The target is a bacterial protein containing a UPF0033 domain.

Target sequence: MILTRPLPADESLDTRGLYCPLPVVKTAERMKELQDGTLLEVLSDDAGIEADLPAWCAGFGHEYLGSFRDGGQWRLYVRKKMVD

Starting binder, a 126-residue nanobody numbered sequentially rather than by an antibody scheme: QVQLVESGGGPVEAGGSLRLSCAASGRTSDIYGMAWFRQAPGKEREFLSVLVWSTDSTSIADSVKGRFTMSRDPAKITVYLQMNGLKPEDTAVYYCAAGFSFLSLLRRLLGENVDWGQGTQVTVSS

This is the structural model for those sequences.
């Protein structure tokens, strides 16, 4: 989903300058440190990130909320899964 | 099933170079990507580099950027790690891994349920 405005995220992670699959690796590492339900903003300029990050969310049970195009880069929003 | 064999390690003096190889055999036609890791005694396994086969795209960890490069032989399912400017802190066992999809490769990069081979020892003397 392409957003028209950035979301008010709880945390932000900068993965610019990295490309497939490293932005997702860095996101996964950061997710281990976050509380369930935390909204994480991921910054990326990788051409494949808009496909890769949703695929990771689906595969690992996190919620993908969308992406906002900010000039030549992406701000992507993911929420850490709620664990029972 | 795919078998991975790491080779090319050995003793080297600080400032020297080595080229590691990882040869894949078995059912290799479906490999999506391959990666290099290392583990020093008493430390957690560290990601070094990854290559996506279809695009020949590589990514290198910041800790070794500028000194290590990853490449492949397109005629064989073999990847290489060229290591230059070696330092004593590069002393470790070096491992390769393969993934058969984006998610499978990603799981290996995150360290989940991976059967590591014996690796190849690199020892850098000062």

The site on the target comprises helical residues Leu22, Val24, Val25, Ala28, Glu29, Lys32, Asp52, Ala55, Trp56, Gly59 and Phe60, along with loop residues Tyr19, Cys20, Pro21 and Asp46. Nothing here is measured: structures and binding effects alike are computed predictions.

At each step, a script makes replacements in the binder, and the variant is compared with the incumbent, the best design up to that point. The first incumbent is the starting nanobody, which the prediction cannot place reliably on the target.

## Step 1: S57G/L106N

With S57G/L106N present, the binder's predicted hold on the target loosens. The pair removes a hydroxyl side chain from CDR2 and turns a CDR3 leucine polar. Neither design has a dependable pose, so contacts cannot explain the loss or divide it between the replacements. Both are dropped.

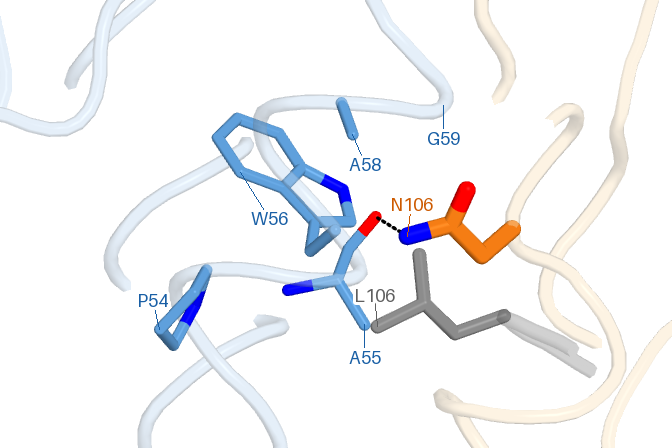
L106N near the target's Ala55, Trp56 and Gly59, with the old binder laid onto the new pose, the old side chain gray, the new one orange and target residues blue. In every panel, a dashed line is a polar contact in that particular model; some don't hold up in repeat predictions, and the text doesn't count them.

## Step 2: L109R

Against the incumbent, L109R is predicted to bind worse. It puts a positive charge in place of a hydrophobic CDR3 side chain, but placement is uncertain before and after, so no particular contact can be blamed. The binder keeps Leu109.

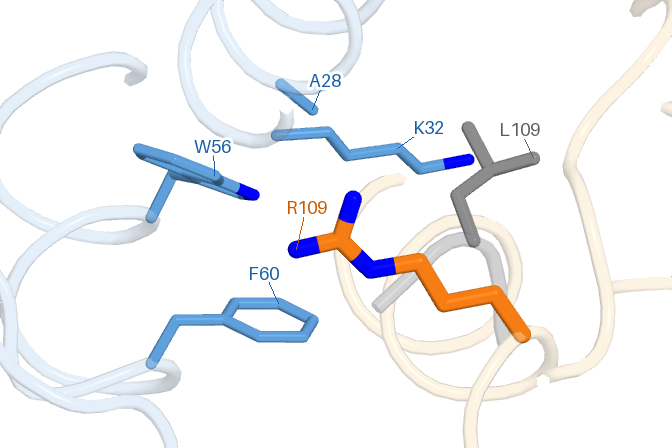
L109R near the target's Ala28, Lys32, Trp56 and Phe60, with the old binder laid onto the new pose.

## Step 3: Y32T

As for Y32T, the modelled binder holds the target more loosely. A CDR1 aromatic ring gives way to a small polar side chain. The pose stays unresolved and offers no explanation, and the starting design remains the incumbent.

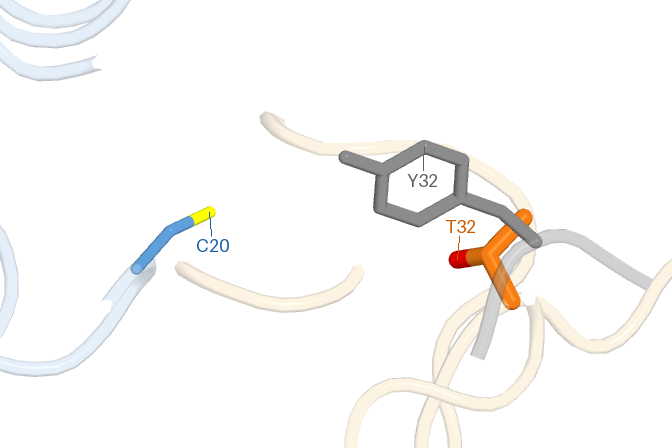
Y32T and the target's Cys20.

## Step 4: G111Q

G111Q helps predicted binding and is carried forward. The binder now settles into a definable pose, although its new Gln111 makes no lasting contact with the target. Glycine allows unusual backbone freedom, so replacing it may steady CDR3 and position neighbouring side chains. That is an inference, since no direct contact accounts for the gain.

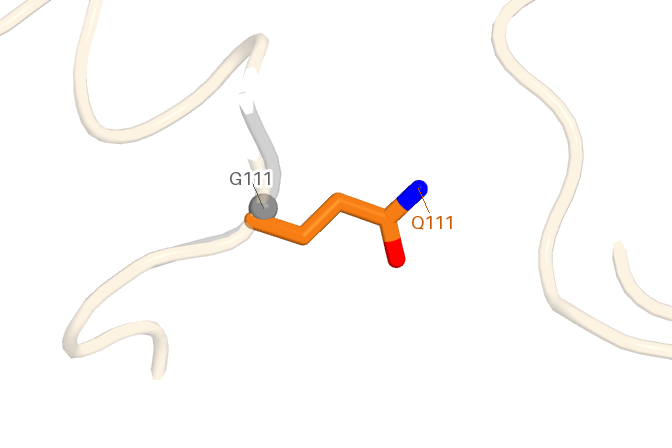
G111Q, with no target residue close enough to be drawn.

## Step 5: F102V

F102V appears highly detrimental to predicted binding. In the incumbent, Phe102 of CDR3 rests against the target's Val24, Asp52 and Ala55; with valine, the pose becomes unreliable. Valine is still hydrophobic, so the likely problem is that it lacks the reach and flat surface of the ring. Phe102 stays.

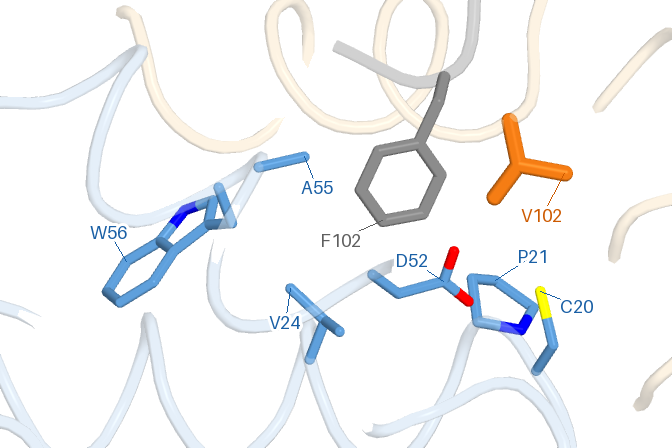
F102V among the target's Pro21, Val24, Asp52, Ala55 and Trp56.

## Step 6: L106K

L106K renders the binder far less potent in the prediction and is discarded. Leu106 of CDR3 lies against the target's Val24 and Trp56, whereas the lysine variant has no trustworthy placement. Those nonpolar partners offer little to compensate a buried charge, which probably explains the loss.

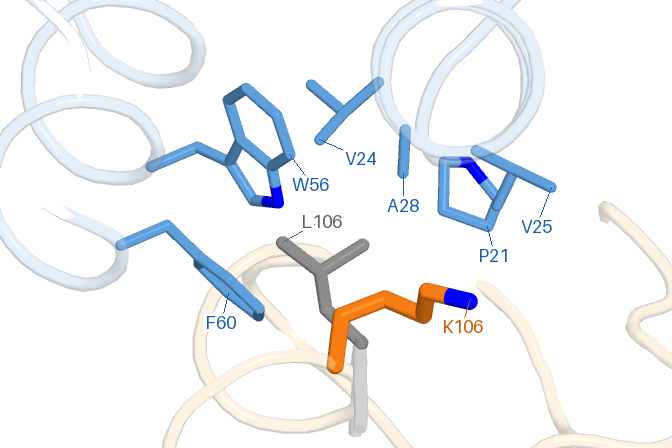
L106K beside the target's Pro21, Val24, Val25 and Trp56.

## Step 7: L106S

With L106S in place, the binder's hold is expected to loosen sharply. Leucine's contacts with the target's Val24 and Trp56 again give way to an uncertain pose. Serine is small and uncharged, so charge cannot be the whole story at this position: hydrophobic bulk seems to be needed. The incumbent stands.

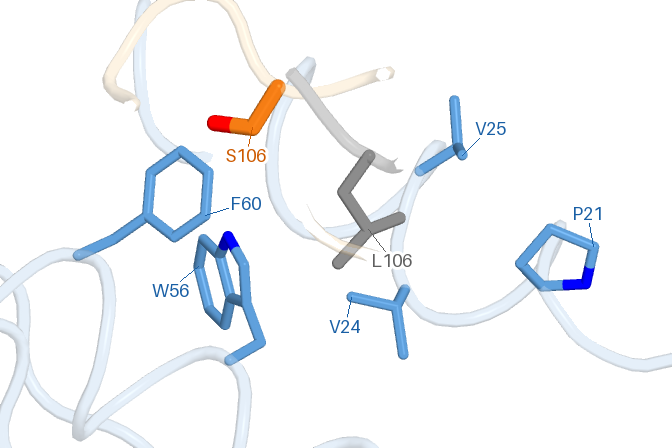
L106S near the target's Val24, Trp56 and Phe60, with the variant laid onto the earlier design's pose.

## Step 8: S59R/L110F

Compared with the incumbent, S59R/L110F is computed to bind far worse. Ser59 of CDR2 sits against the target's Leu22, and Leu110 of CDR3 against Ala28 and Phe60. Both replacements add bulk at existing contacts, and the variant cannot be placed with confidence. Either could be responsible, and neither is kept.

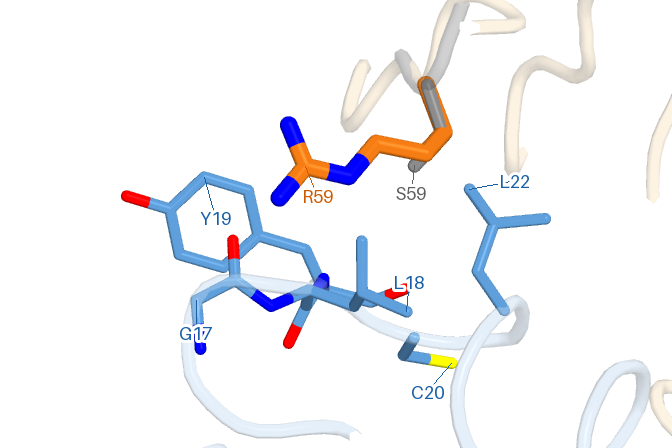
S59R near the target's Tyr19, Cys20 and Leu22, with the variant laid onto the earlier design's pose.

## Step 9: L110F

Taken alone, L110F also makes predicted binding far looser. The defined pose, with leucine against the target's Ala28 and Phe60, is lost even though the side chain remains hydrophobic. A rigid ring may fit poorly between those two helical residues. This replacement is enough to account for the previous step, leaving the effect of S59R unknown. Leu110 stays.

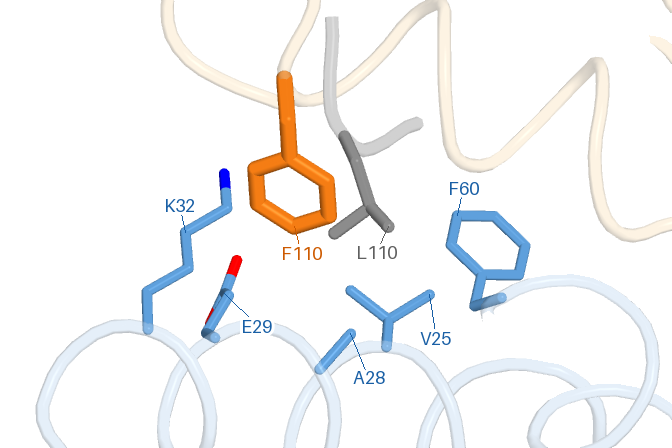
L110F near the target's Ala28, Lys32 and Phe60, with the variant laid onto the earlier design's pose.

## Step 10: F102K

F102K hurts computed binding badly and is set aside. The ring's contacts with the target's Val24, Asp52 and Ala55 are replaced by no dependable arrangement. Lysine could in principle pair with Asp52, but any such attraction apparently cannot make up for the lost aromatic packing.

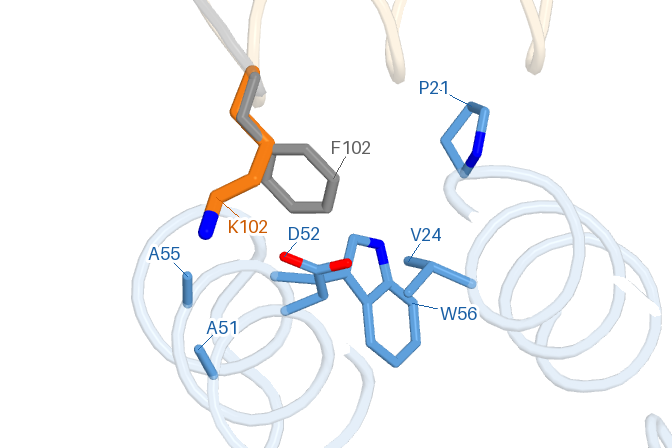
F102K near the target's Val24, Asp52 and Ala55, with the variant laid onto the earlier design's pose.

## Step 11: F102R

F102R looks severely damaging to modelled binding. Arginine offers length and a flat, charged end group, yet the pose that holds Phe102 against the target's Val24, Asp52 and Ala55 is lost again. Together, valine, lysine and arginine suggest that this position needs both size and nonpolar character. The incumbent is unchanged.

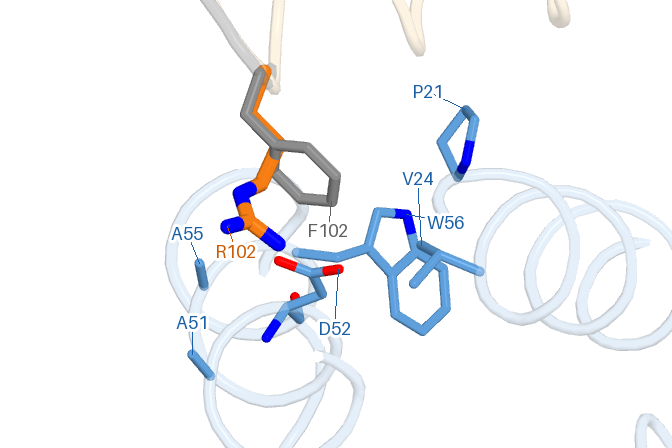
F102R near the target's Val24, Asp52 and Trp56, with the variant laid onto the earlier design's pose.

## Step 12: L103H

L103H leaves the binder much less potent, as predicted, and is not retained. Leu103 of CDR3 covers the target's Gly59 and Phe60, while the histidine variant has no secure pose. Glycine leaves an open patch on the helix beside the aromatic ring, and a nonpolar side chain plausibly covers it better than a polar imidazole.

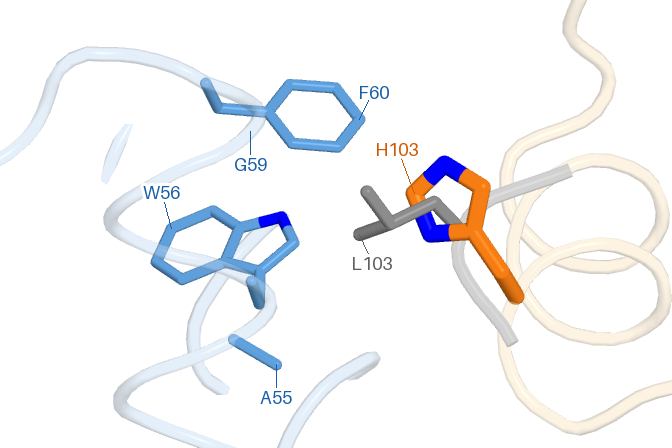
L103H beside the target's Trp56, Gly59 and Phe60.

## Step 13: L106I

Given L106I, the predicted hold tightens, and this variant becomes the incumbent. Leucine meets the target's Val24 and Trp56; isoleucine keeps Val24 and reaches Pro21 instead. Elsewhere, the binder's Leu103 picks up Trp56, and its Glu112 forms a salt bridge with the target's Lys32.

Unlike lysine or serine, isoleucine preserves the hydrophobic bulk. Its branch lies closer to the backbone than leucine's, which may let CDR3 seat more snugly as a whole.

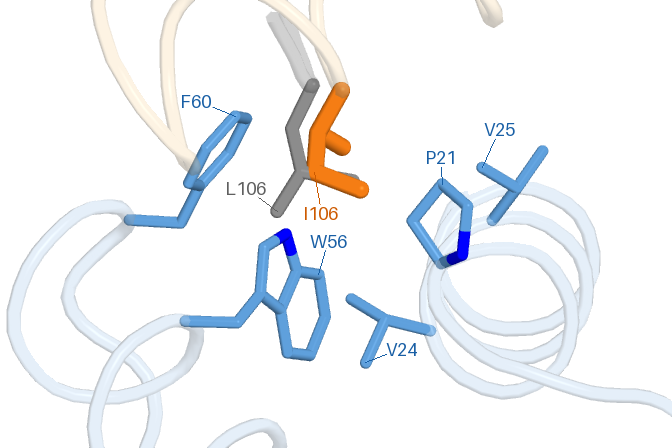
L106I among the target's Pro21, Val24, Val25 and Trp56.

## Step 14: S57R

Relative to that incumbent, S57R is predicted to bind better, and it is carried forward. Ser57 of CDR2 only grazes the target's Cys20, whereas Arg57 lies against Tyr19. Arginine's long chain and flat guanidinium group suit an aromatic face, so the gain probably comes from engaging this loop more fully.

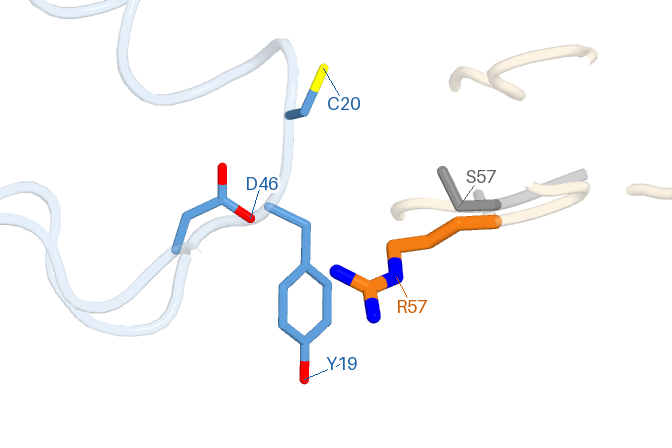
S57R with the target's Tyr19, Cys20 and Asp46.

## Step 15: R108V

With R108V, the binder is expected to hold the target about as well as the incumbent does. Neither arginine nor valine at this CDR3 position engages the target consistently, which fits the indifferent result. A contact between the binder's Val52 and the target's Cys20 disappears without evident net cost. The incumbent keeps Arg108.

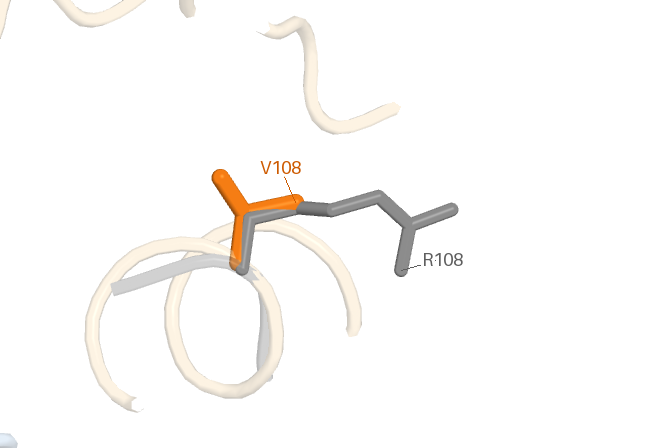
R108V, with no target residue near enough to be shown.

## Step 16: T58I

T58I hurts predicted binding and is dropped. Threonine and isoleucine at this CDR2 position both merely brush the target's Tyr19, so the contacts do not explain the loss. The threonine hydroxyl may help support the binder's own loop.

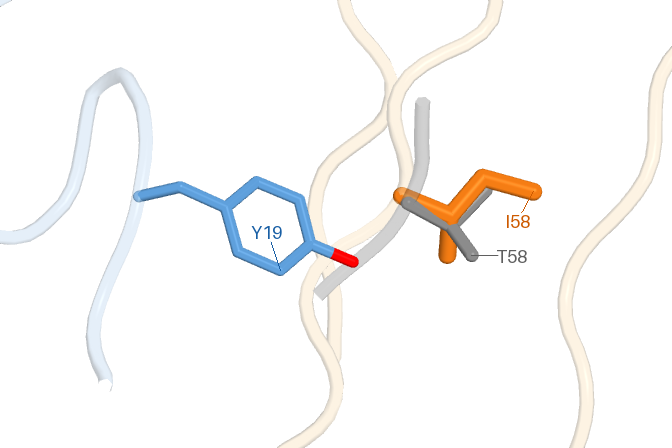
T58I and the target's Tyr19.

## Step 17: D30G/R108V

D30G/R108V appears beneficial to predicted binding, and both replacements are kept. Neither position 30 in CDR1 nor position 108 in CDR3 holds a contact with the target, before or after, and the binder's Leu110 loses its contact with the target's Glu29. The interface therefore does not explain the gain.

R108V alone makes little difference on the same incumbent, which points to D30G, either by itself or in combination with it. Removing a charge or freeing the CDR1 backbone could help indirectly.

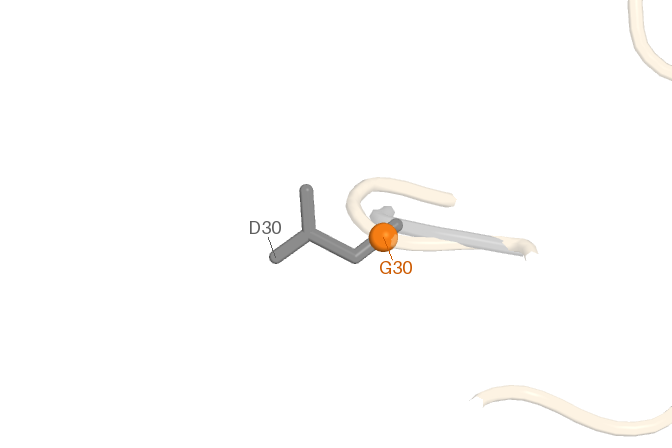
D30G, with no target residue within drawing range.

## The resulting design

The best design overall carries D30G/S57R/L106I/R108V/G111Q. It is predicted to bind far better than the starting nanobody, and its modelled interface is well defined.

Final sequence: QVQLVESGGGPVEAGGSLRLSCAASGRTSGIYGMAWFRQAPGKEREFLSVLVWSTDRTSIADSVKGRFTMSRDPAKITVYLQMNGLKPEDTAVYYCAAGFSFLSLIRVLLQENVDWGQGTQVTVSS

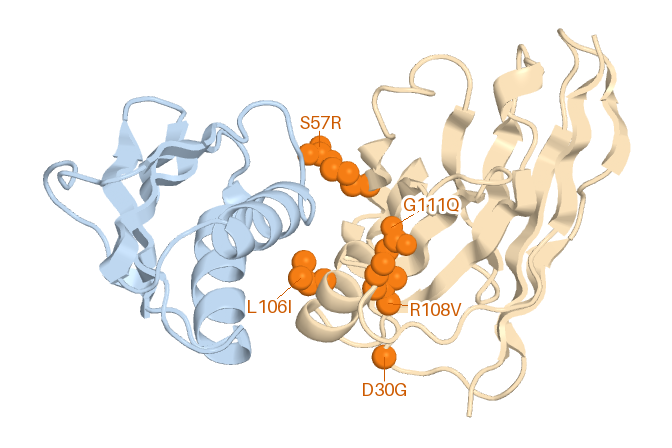
The whole final complex, with the target pale blue, the binder pale orange and the side chains that differ from the start as orange spheres.

## What the target wants

The predictions favor a hydrophobic CDR3 face laid across the target's helices. The binder's Phe102 covers Val24, Asp52, Ala55 and Trp56, and this position calls for a large nonpolar ring. Leu103 covers Trp56, Gly59 and Phe60, while Ile106 meets Pro21 and Val24. Leu109 contacts Pro21 and Val25, and Leu110 contacts Ala28. Branched aliphatic side chains suit these four positions, with isoleucine preferred to leucine at 106.

Around that core, the binder's Phe47 in the framework and Val50 and Ser59 in CDR2 gather on the target's Leu22, with Val50 also touching Pro21. The charged side chains that take part are Arg57 against the target's Tyr19, Arg107 against Phe60, and Glu112 paired with Lys32. Of these supporting positions, only 57 is tested alone, and there arginine is favored over serine.

The predictions disfavor the charged or polar replacements tried at binder positions 102, 103, 106 and 109, even with the target's Asp52 beside position 102. They also disfavor shrinking Phe102 to valine, enlarging Leu110 to phenylalanine, and making Y32T or T58I. Away from the contacts, they favor glutamine over glycine at 111 and Gly30 together with Val108, possibly through effects on the binder's own loops.